Designing a minibinder against a Mesomycoplasma YlxR family protein

The binder covers a positively charged surface of the Mesomycoplasma YlxR family protein, made up of the N-terminal segment, short strands and loops, and part of a helix. The binder has 87 residues and meets this surface with its first and third helices.

Target sequence: MKNNKSYSRKCIFTGEILEIDKLLRFTKNKSNIVIFDKDKNLQGRGSYLKNDFEIVTKALDKKSFNRSFKMNISKENYEELRKEVILFYGKN

Starting binder sequence: DDLDEDELIDIDNDLGEELEEKAQKLLERFKKEGGPEKIIRLAKRIFRRRIKRLLKKFPSPKVLKIARRVYNDVMKHLIKEMEKLEQ

All structures and outcomes here are computed predictions, and none comes from an experiment. Each mutant makes one change to the parent, the best binder so far, and is discarded unless it becomes the new parent.

Mutant 1. I9V shortens binder Ile9, which lies in the first helix against target Lys10, Ile12 and Gly15. The change is predicted to shift binding unfavorably. The mutant has no reliable docked position, perhaps because valine, one carbon smaller, fills this patch less well.

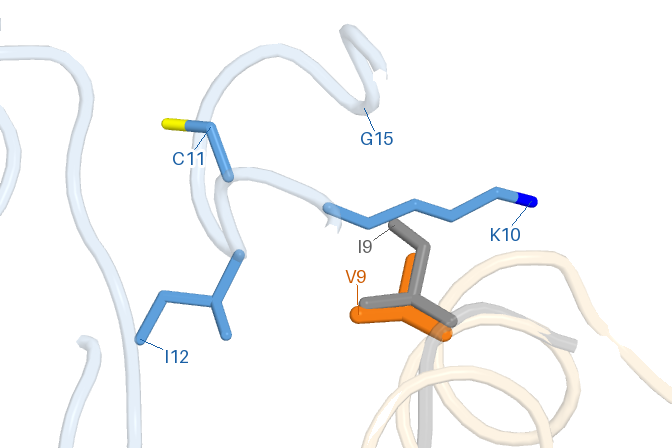
I9V beside target Lys10, Ile12 and Gly15, with the old side chain gray, the new one orange and target residues blue. Throughout, dashed lines are the polar contacts of just the one model drawn; only those that persist from model to model count as bonds in the text.

Mutant 2. R69Q replaces binder Arg69, which rests on target Ile17 from the third helix. The predicted consequence for complex formation is a loss. No convincing arrangement emerges, and glutamine may be too short to cover the isoleucine as arginine does.

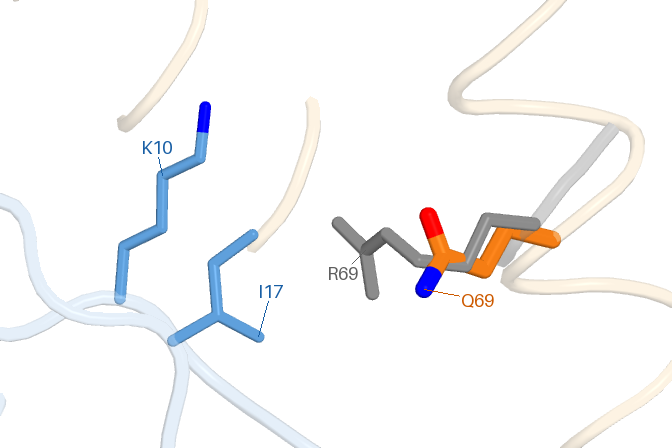
R69Q with target Lys10 and Ile17.

Mutant 3. D10G removes the side chain of binder Asp10, a first-helix residue that forms a salt bridge with target Arg67. In modelled binding, this is a step backward from the parent. The docking becomes uncertain. Glycine both removes the charge and tends to destabilize helices, and either effect could be responsible.

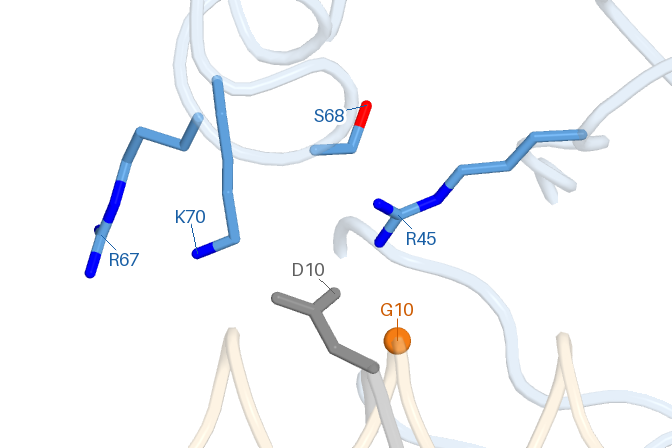
D10G with target Arg45, Arg67, Ser68 and Lys70.

Mutant 4. D6Y alters binder Asp6, early in the first helix, which meets target Arg67 through packing, a salt bridge and a backbone hydrogen bond. Predicted binding stays about where it was. Tyrosine keeps the packing and hydrogen bond, while binder Glu20 settles against target Tyr7. The lost salt bridge seems dispensable, possibly because binder Asp10 pairs with the same arginine.

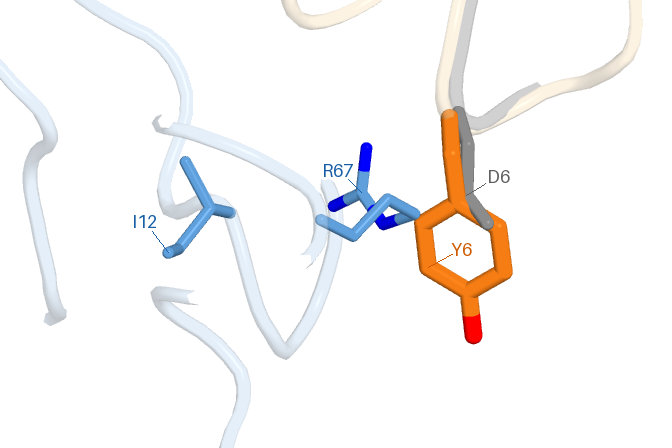
D6Y with target Ile12 and Arg67.

Mutant 5. E20G strips the side chain from binder Glu20, a first-helix residue that only grazes target Met1, Tyr7 and Arg9. The computed result is a loss in binding, with no dependable placement of the binder. Such light contacts hardly explain it, though glycine may loosen the helix.

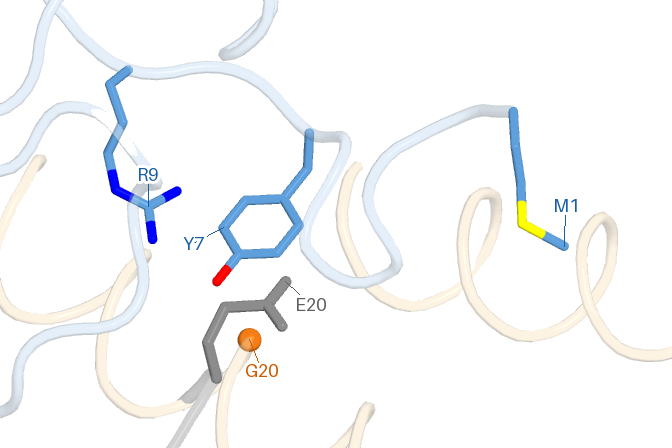
E20G with target Met1, Tyr7 and Arg9.

Mutant 6. N13S shrinks binder Asn13 in the first helix, which lies against target Arg9 and Lys10 and hydrogen-bonds to the Lys10 backbone. Predicted binding falls behind the parent's. The complex is no longer well defined, and serine probably cannot reach the backbone as the longer amide does.

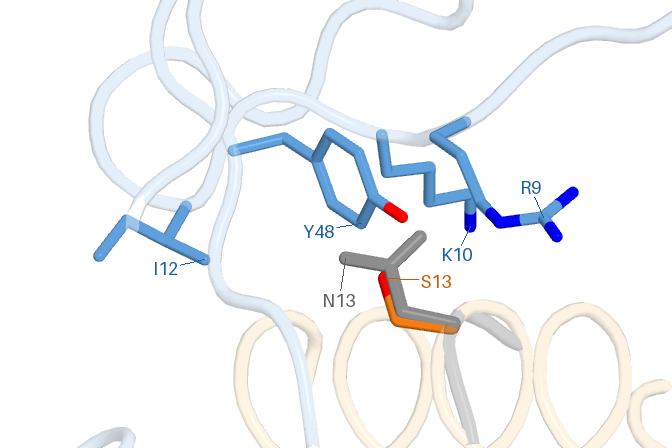
N13S laid onto the parent's pose, with target Arg9, Lys10, Ile12 and Tyr48.

Mutant 7. E17R reverses the charge of binder Glu17 in the first helix. The glutamate forms a salt bridge with target Arg25, hydrogen-bonds to the Gly46 backbone, and both hydrogen-bonds to and leans on Tyr48. Predicted binding shifts very unfavorably. No credible pose remains, likely because a bulky positive side chain now faces a site lined with arginines.

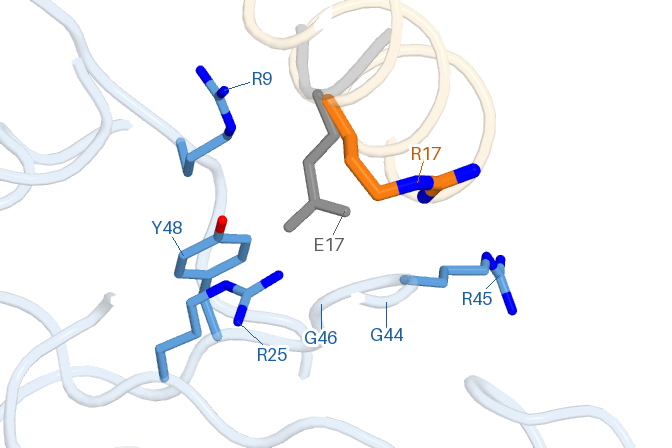
E17R laid onto the parent's pose, with target Arg9, Arg25, Gly46 and Tyr48.

Mutant 8. E17D keeps the charge but shortens the same binder glutamate, the partner of target Arg25, Gly46 and Tyr48. The predicted consequence is a large gain, and this mutant becomes the parent. Asp17 retains those contacts and adds a salt bridge to target Arg9. The binder also shifts, bringing its Asn13 against target Tyr48 and its Glu18 into a salt bridge with target Arg45. The shorter side chain appears to seat the helix better, with one carboxylate serving two arginines.

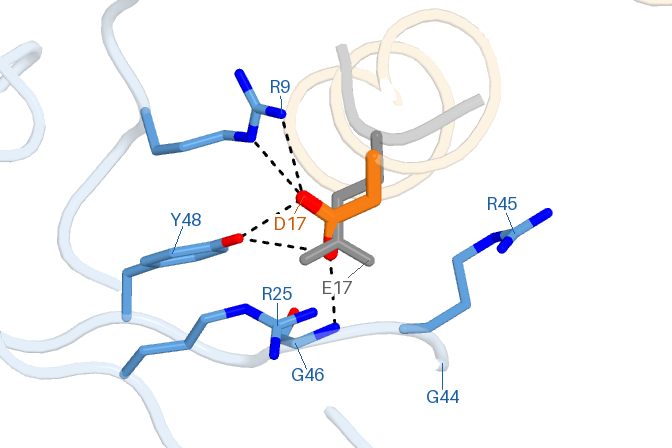
E17D with target Arg9, Arg25, Arg45, Gly46 and Tyr48.

Mutant 9. D14E lengthens binder Asp14 in the first helix, which now only brushes target Arg45 and Lys70. In computed binding, it is a step backward. Glutamate lies against Arg45 without forming a salt bridge, and binder Lys80 loses contact with target Lys5. These small differences do not clearly account for the result.

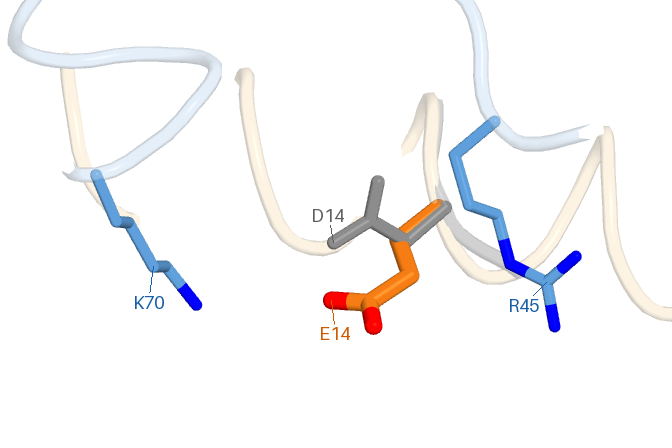
D14E with target Arg45 and Lys70.

Mutant 10. V74H changes binder Val74, a third-helix residue with no lasting target contact. Predicted binding shifts strongly in its favor, and this mutant, carrying E17D as well, becomes the parent. His74 packs against target Tyr7 and hydrogen-bonds to Arg9. Binder Asp73 gains contacts with target Tyr7 and the Ser8 backbone, and binder Arg69 with target Ile17, while binder Lys80 leaves target Lys5. A ring that both packs and hydrogen-bonds probably anchors the third helix where valine could not reach.

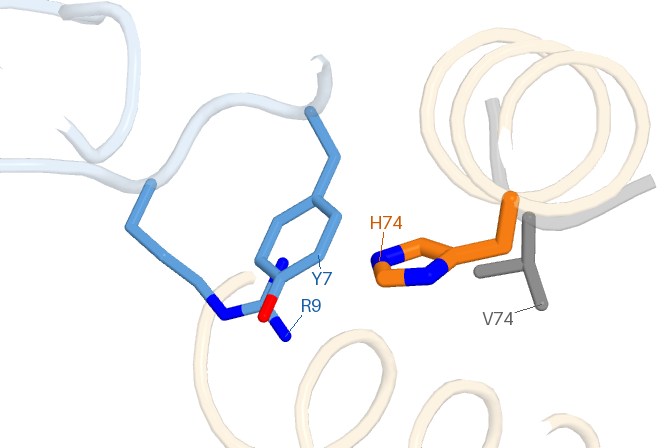
V74H with target Tyr7 and Arg9.

Mutant 11. E21A trims binder Glu21 in the first helix, which forms a salt bridge with target Arg45. The predicted consequence is essentially no difference. Alanine makes no persistent contact, and Arg45 also parts from binder Glu18, pairing with binder Asp14 instead. The nearby acids seem able to stand in for one another.

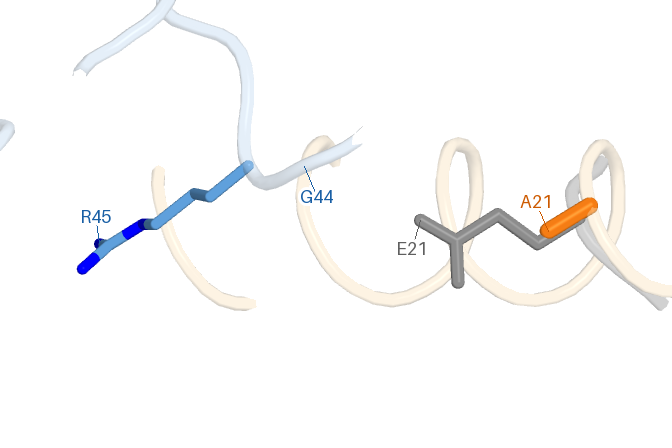
E21A with target Gly44 and Arg45.

Mutant 12. H74N swaps binder His74, the partner of target Tyr7 and Arg9, for a smaller polar residue. Modelled binding is worse than the parent's. Like valine, asparagine holds no regular contact with the target, suggesting that polarity is insufficient without the reach and flat surface of the ring.

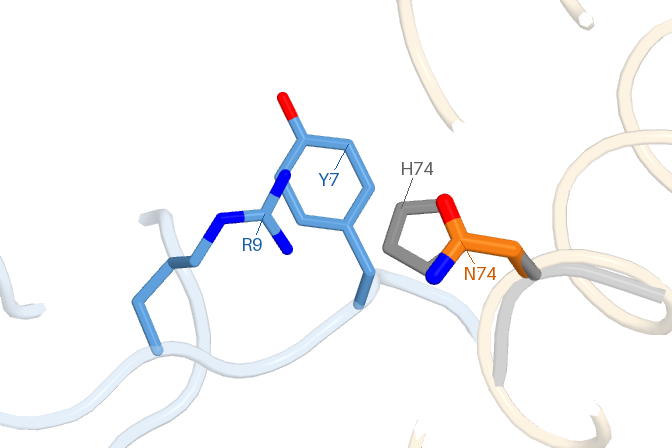
H74N with target Tyr7 and Arg9.

Mutant 13. D17N neutralizes binder Asp17, which bridges target Arg9 and Arg25 and hydrogen-bonds to Gly46 and Tyr48. Predicted binding shifts sharply for the worse. Asparagine keeps the Gly46 backbone bond and lies against Arg45 and Gly46, but loses both salt bridges and Tyr48. Contacts rearrange along the helix, with binder Ile9 and Asp12 losing their packing and salt bridge, respectively, to target Lys10. Since the two side chains are nearly the same size, charge is the likely cause.

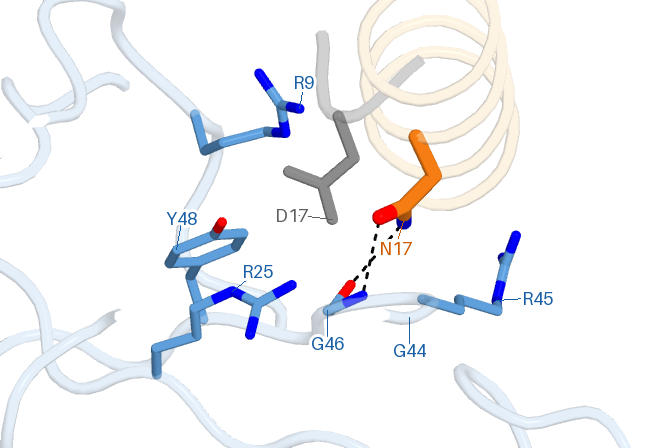
D17N with target Arg9, Arg25, Arg45, Gly46 and Tyr48.

Mutant 14. H77S shrinks binder His77 in the third helix, which rests on target Lys5, Ser6 and Tyr7. The computed effect on complex formation is negligible. Serine only skims those residues, but binder Glu20 gains a salt bridge to target Lys5, and target Arg45 trades binder Glu18 and Glu21 for Asp14. The lost packing may be unimportant or offset by these adjustments.

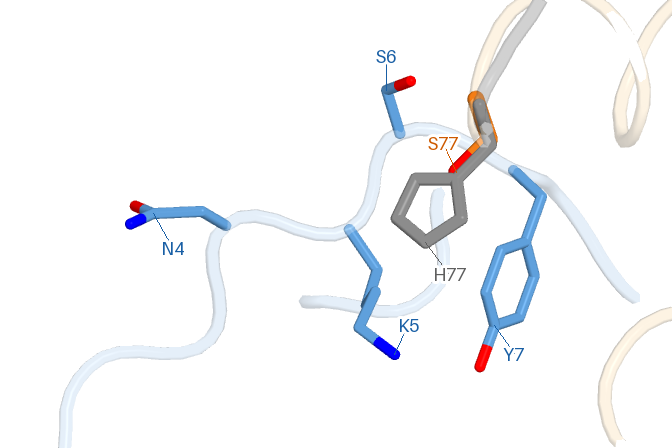
H77S with target Lys5, Ser6 and Tyr7.

Mutant 15. D73N neutralizes binder Asp73 in the third helix, which touches target Tyr7 and hydrogen-bonds to the Ser8 backbone. In predicted binding, it is neither a gain nor a loss. Asparagine preserves both contacts, so shape and hydrogen bonding seem to matter here more than charge.

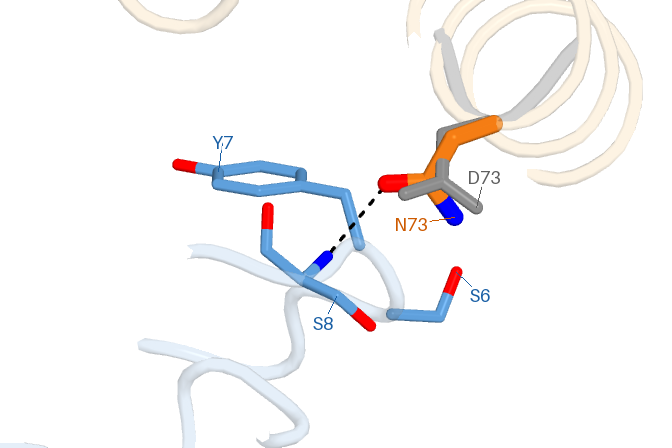
D73N with target Ser6, Tyr7 and Ser8.

Mutant 16. K84M replaces binder Lys84, near the end of the third helix and in only faint contact with target Asn4. The change leaves modelled binding much as it was. Methionine finds no stable partner, as suits a position at the rim of the interface.

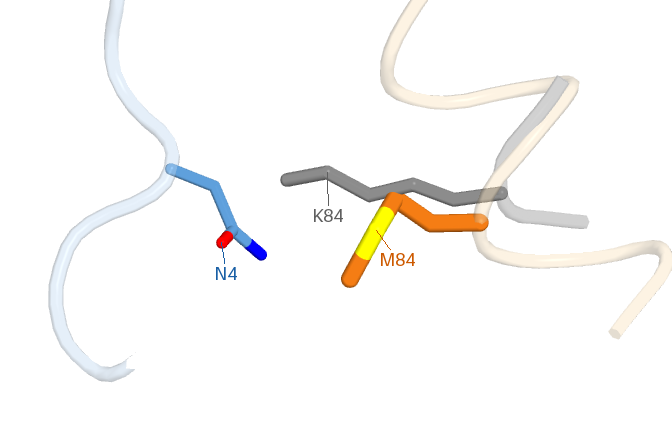
K84M with target Asn4.

Mutant 17. E81D shortens binder Glu81 in the third helix, which in this parent just brushes target Asn4. No real difference in binding is predicted. Aspartate has no sustained target contact, but there was apparently little to lose.

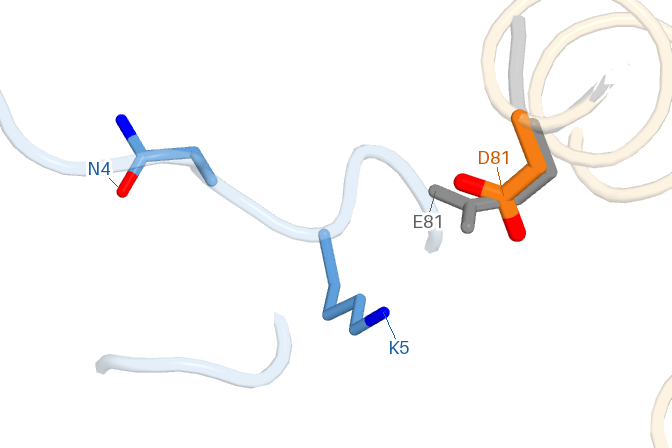
E81D with target Asn4 and Lys5.

Mutant 18. D12T changes binder Asp12 in the first helix, which lies against target Lys10 and forms a salt bridge with it. Predicted binding is about level with the parent's. Threonine keeps the packing without the charge pair, binder Ile9 gains contact with target Gly15, and binder Glu21 loses its bridge to target Arg45. The Lys10 salt bridge appears optional.

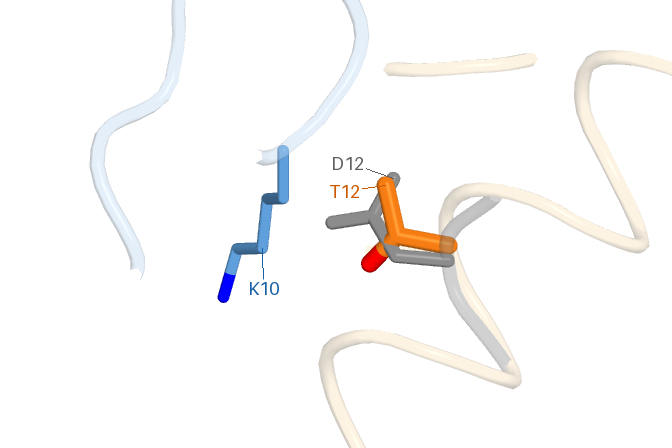
D12T with target Lys10.

The best design overall is mutant 10, which combines E17D and V74H. Its interface is modelled with confidence, and it is predicted to bind far better than the starting binder.

Final binder sequence: DDLDEDELIDIDNDLGDELEEKAQKLLERFKKEGGPEKIIRLAKRIFRRRIKRLLKKFPSPKVLKIARRVYNDHMKHLIKEMEKLEQ

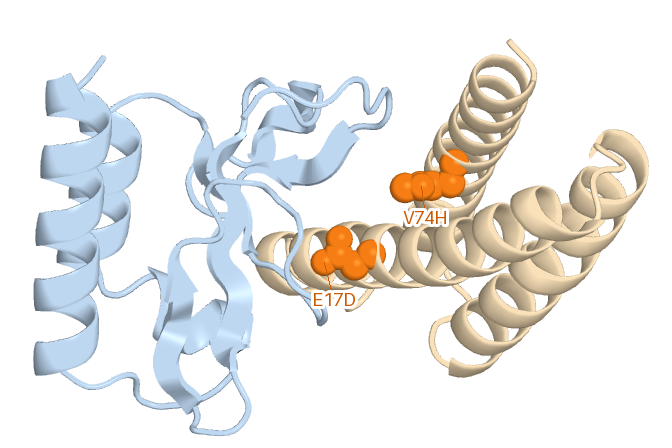
The whole final complex, with the target pale blue, the binder pale orange and the side chains changed from the start as orange spheres.

The predictions favor two anchors that meet at target Arg9. One is a short acid at binder position 17, also engaging target Arg25, Gly46 and Tyr48. Aspartate is preferred to glutamate there, while asparagine and arginine are to be avoided. The other is histidine at binder position 74, against target Tyr7, where valine and asparagine both fall short.

Around these anchors, the predictions favor keeping binder Ile9 against target Lys10 and Ile12, Asn13 at the target Lys10 backbone, Asp10 beside target Arg67, and Arg69 over target Ile17, although each was tested only once, in the starting design. They disfavor glycine at binder positions 10 and 20 and the longer acid at 14. Binder positions 6, 12, 21, 73, 77, 81 and 84 each tolerate the single change tried. Despite the target's positive surface, several binder acids can individually be spared, and the charge that counts most in these predictions is the one placed between target Arg9 and Arg25.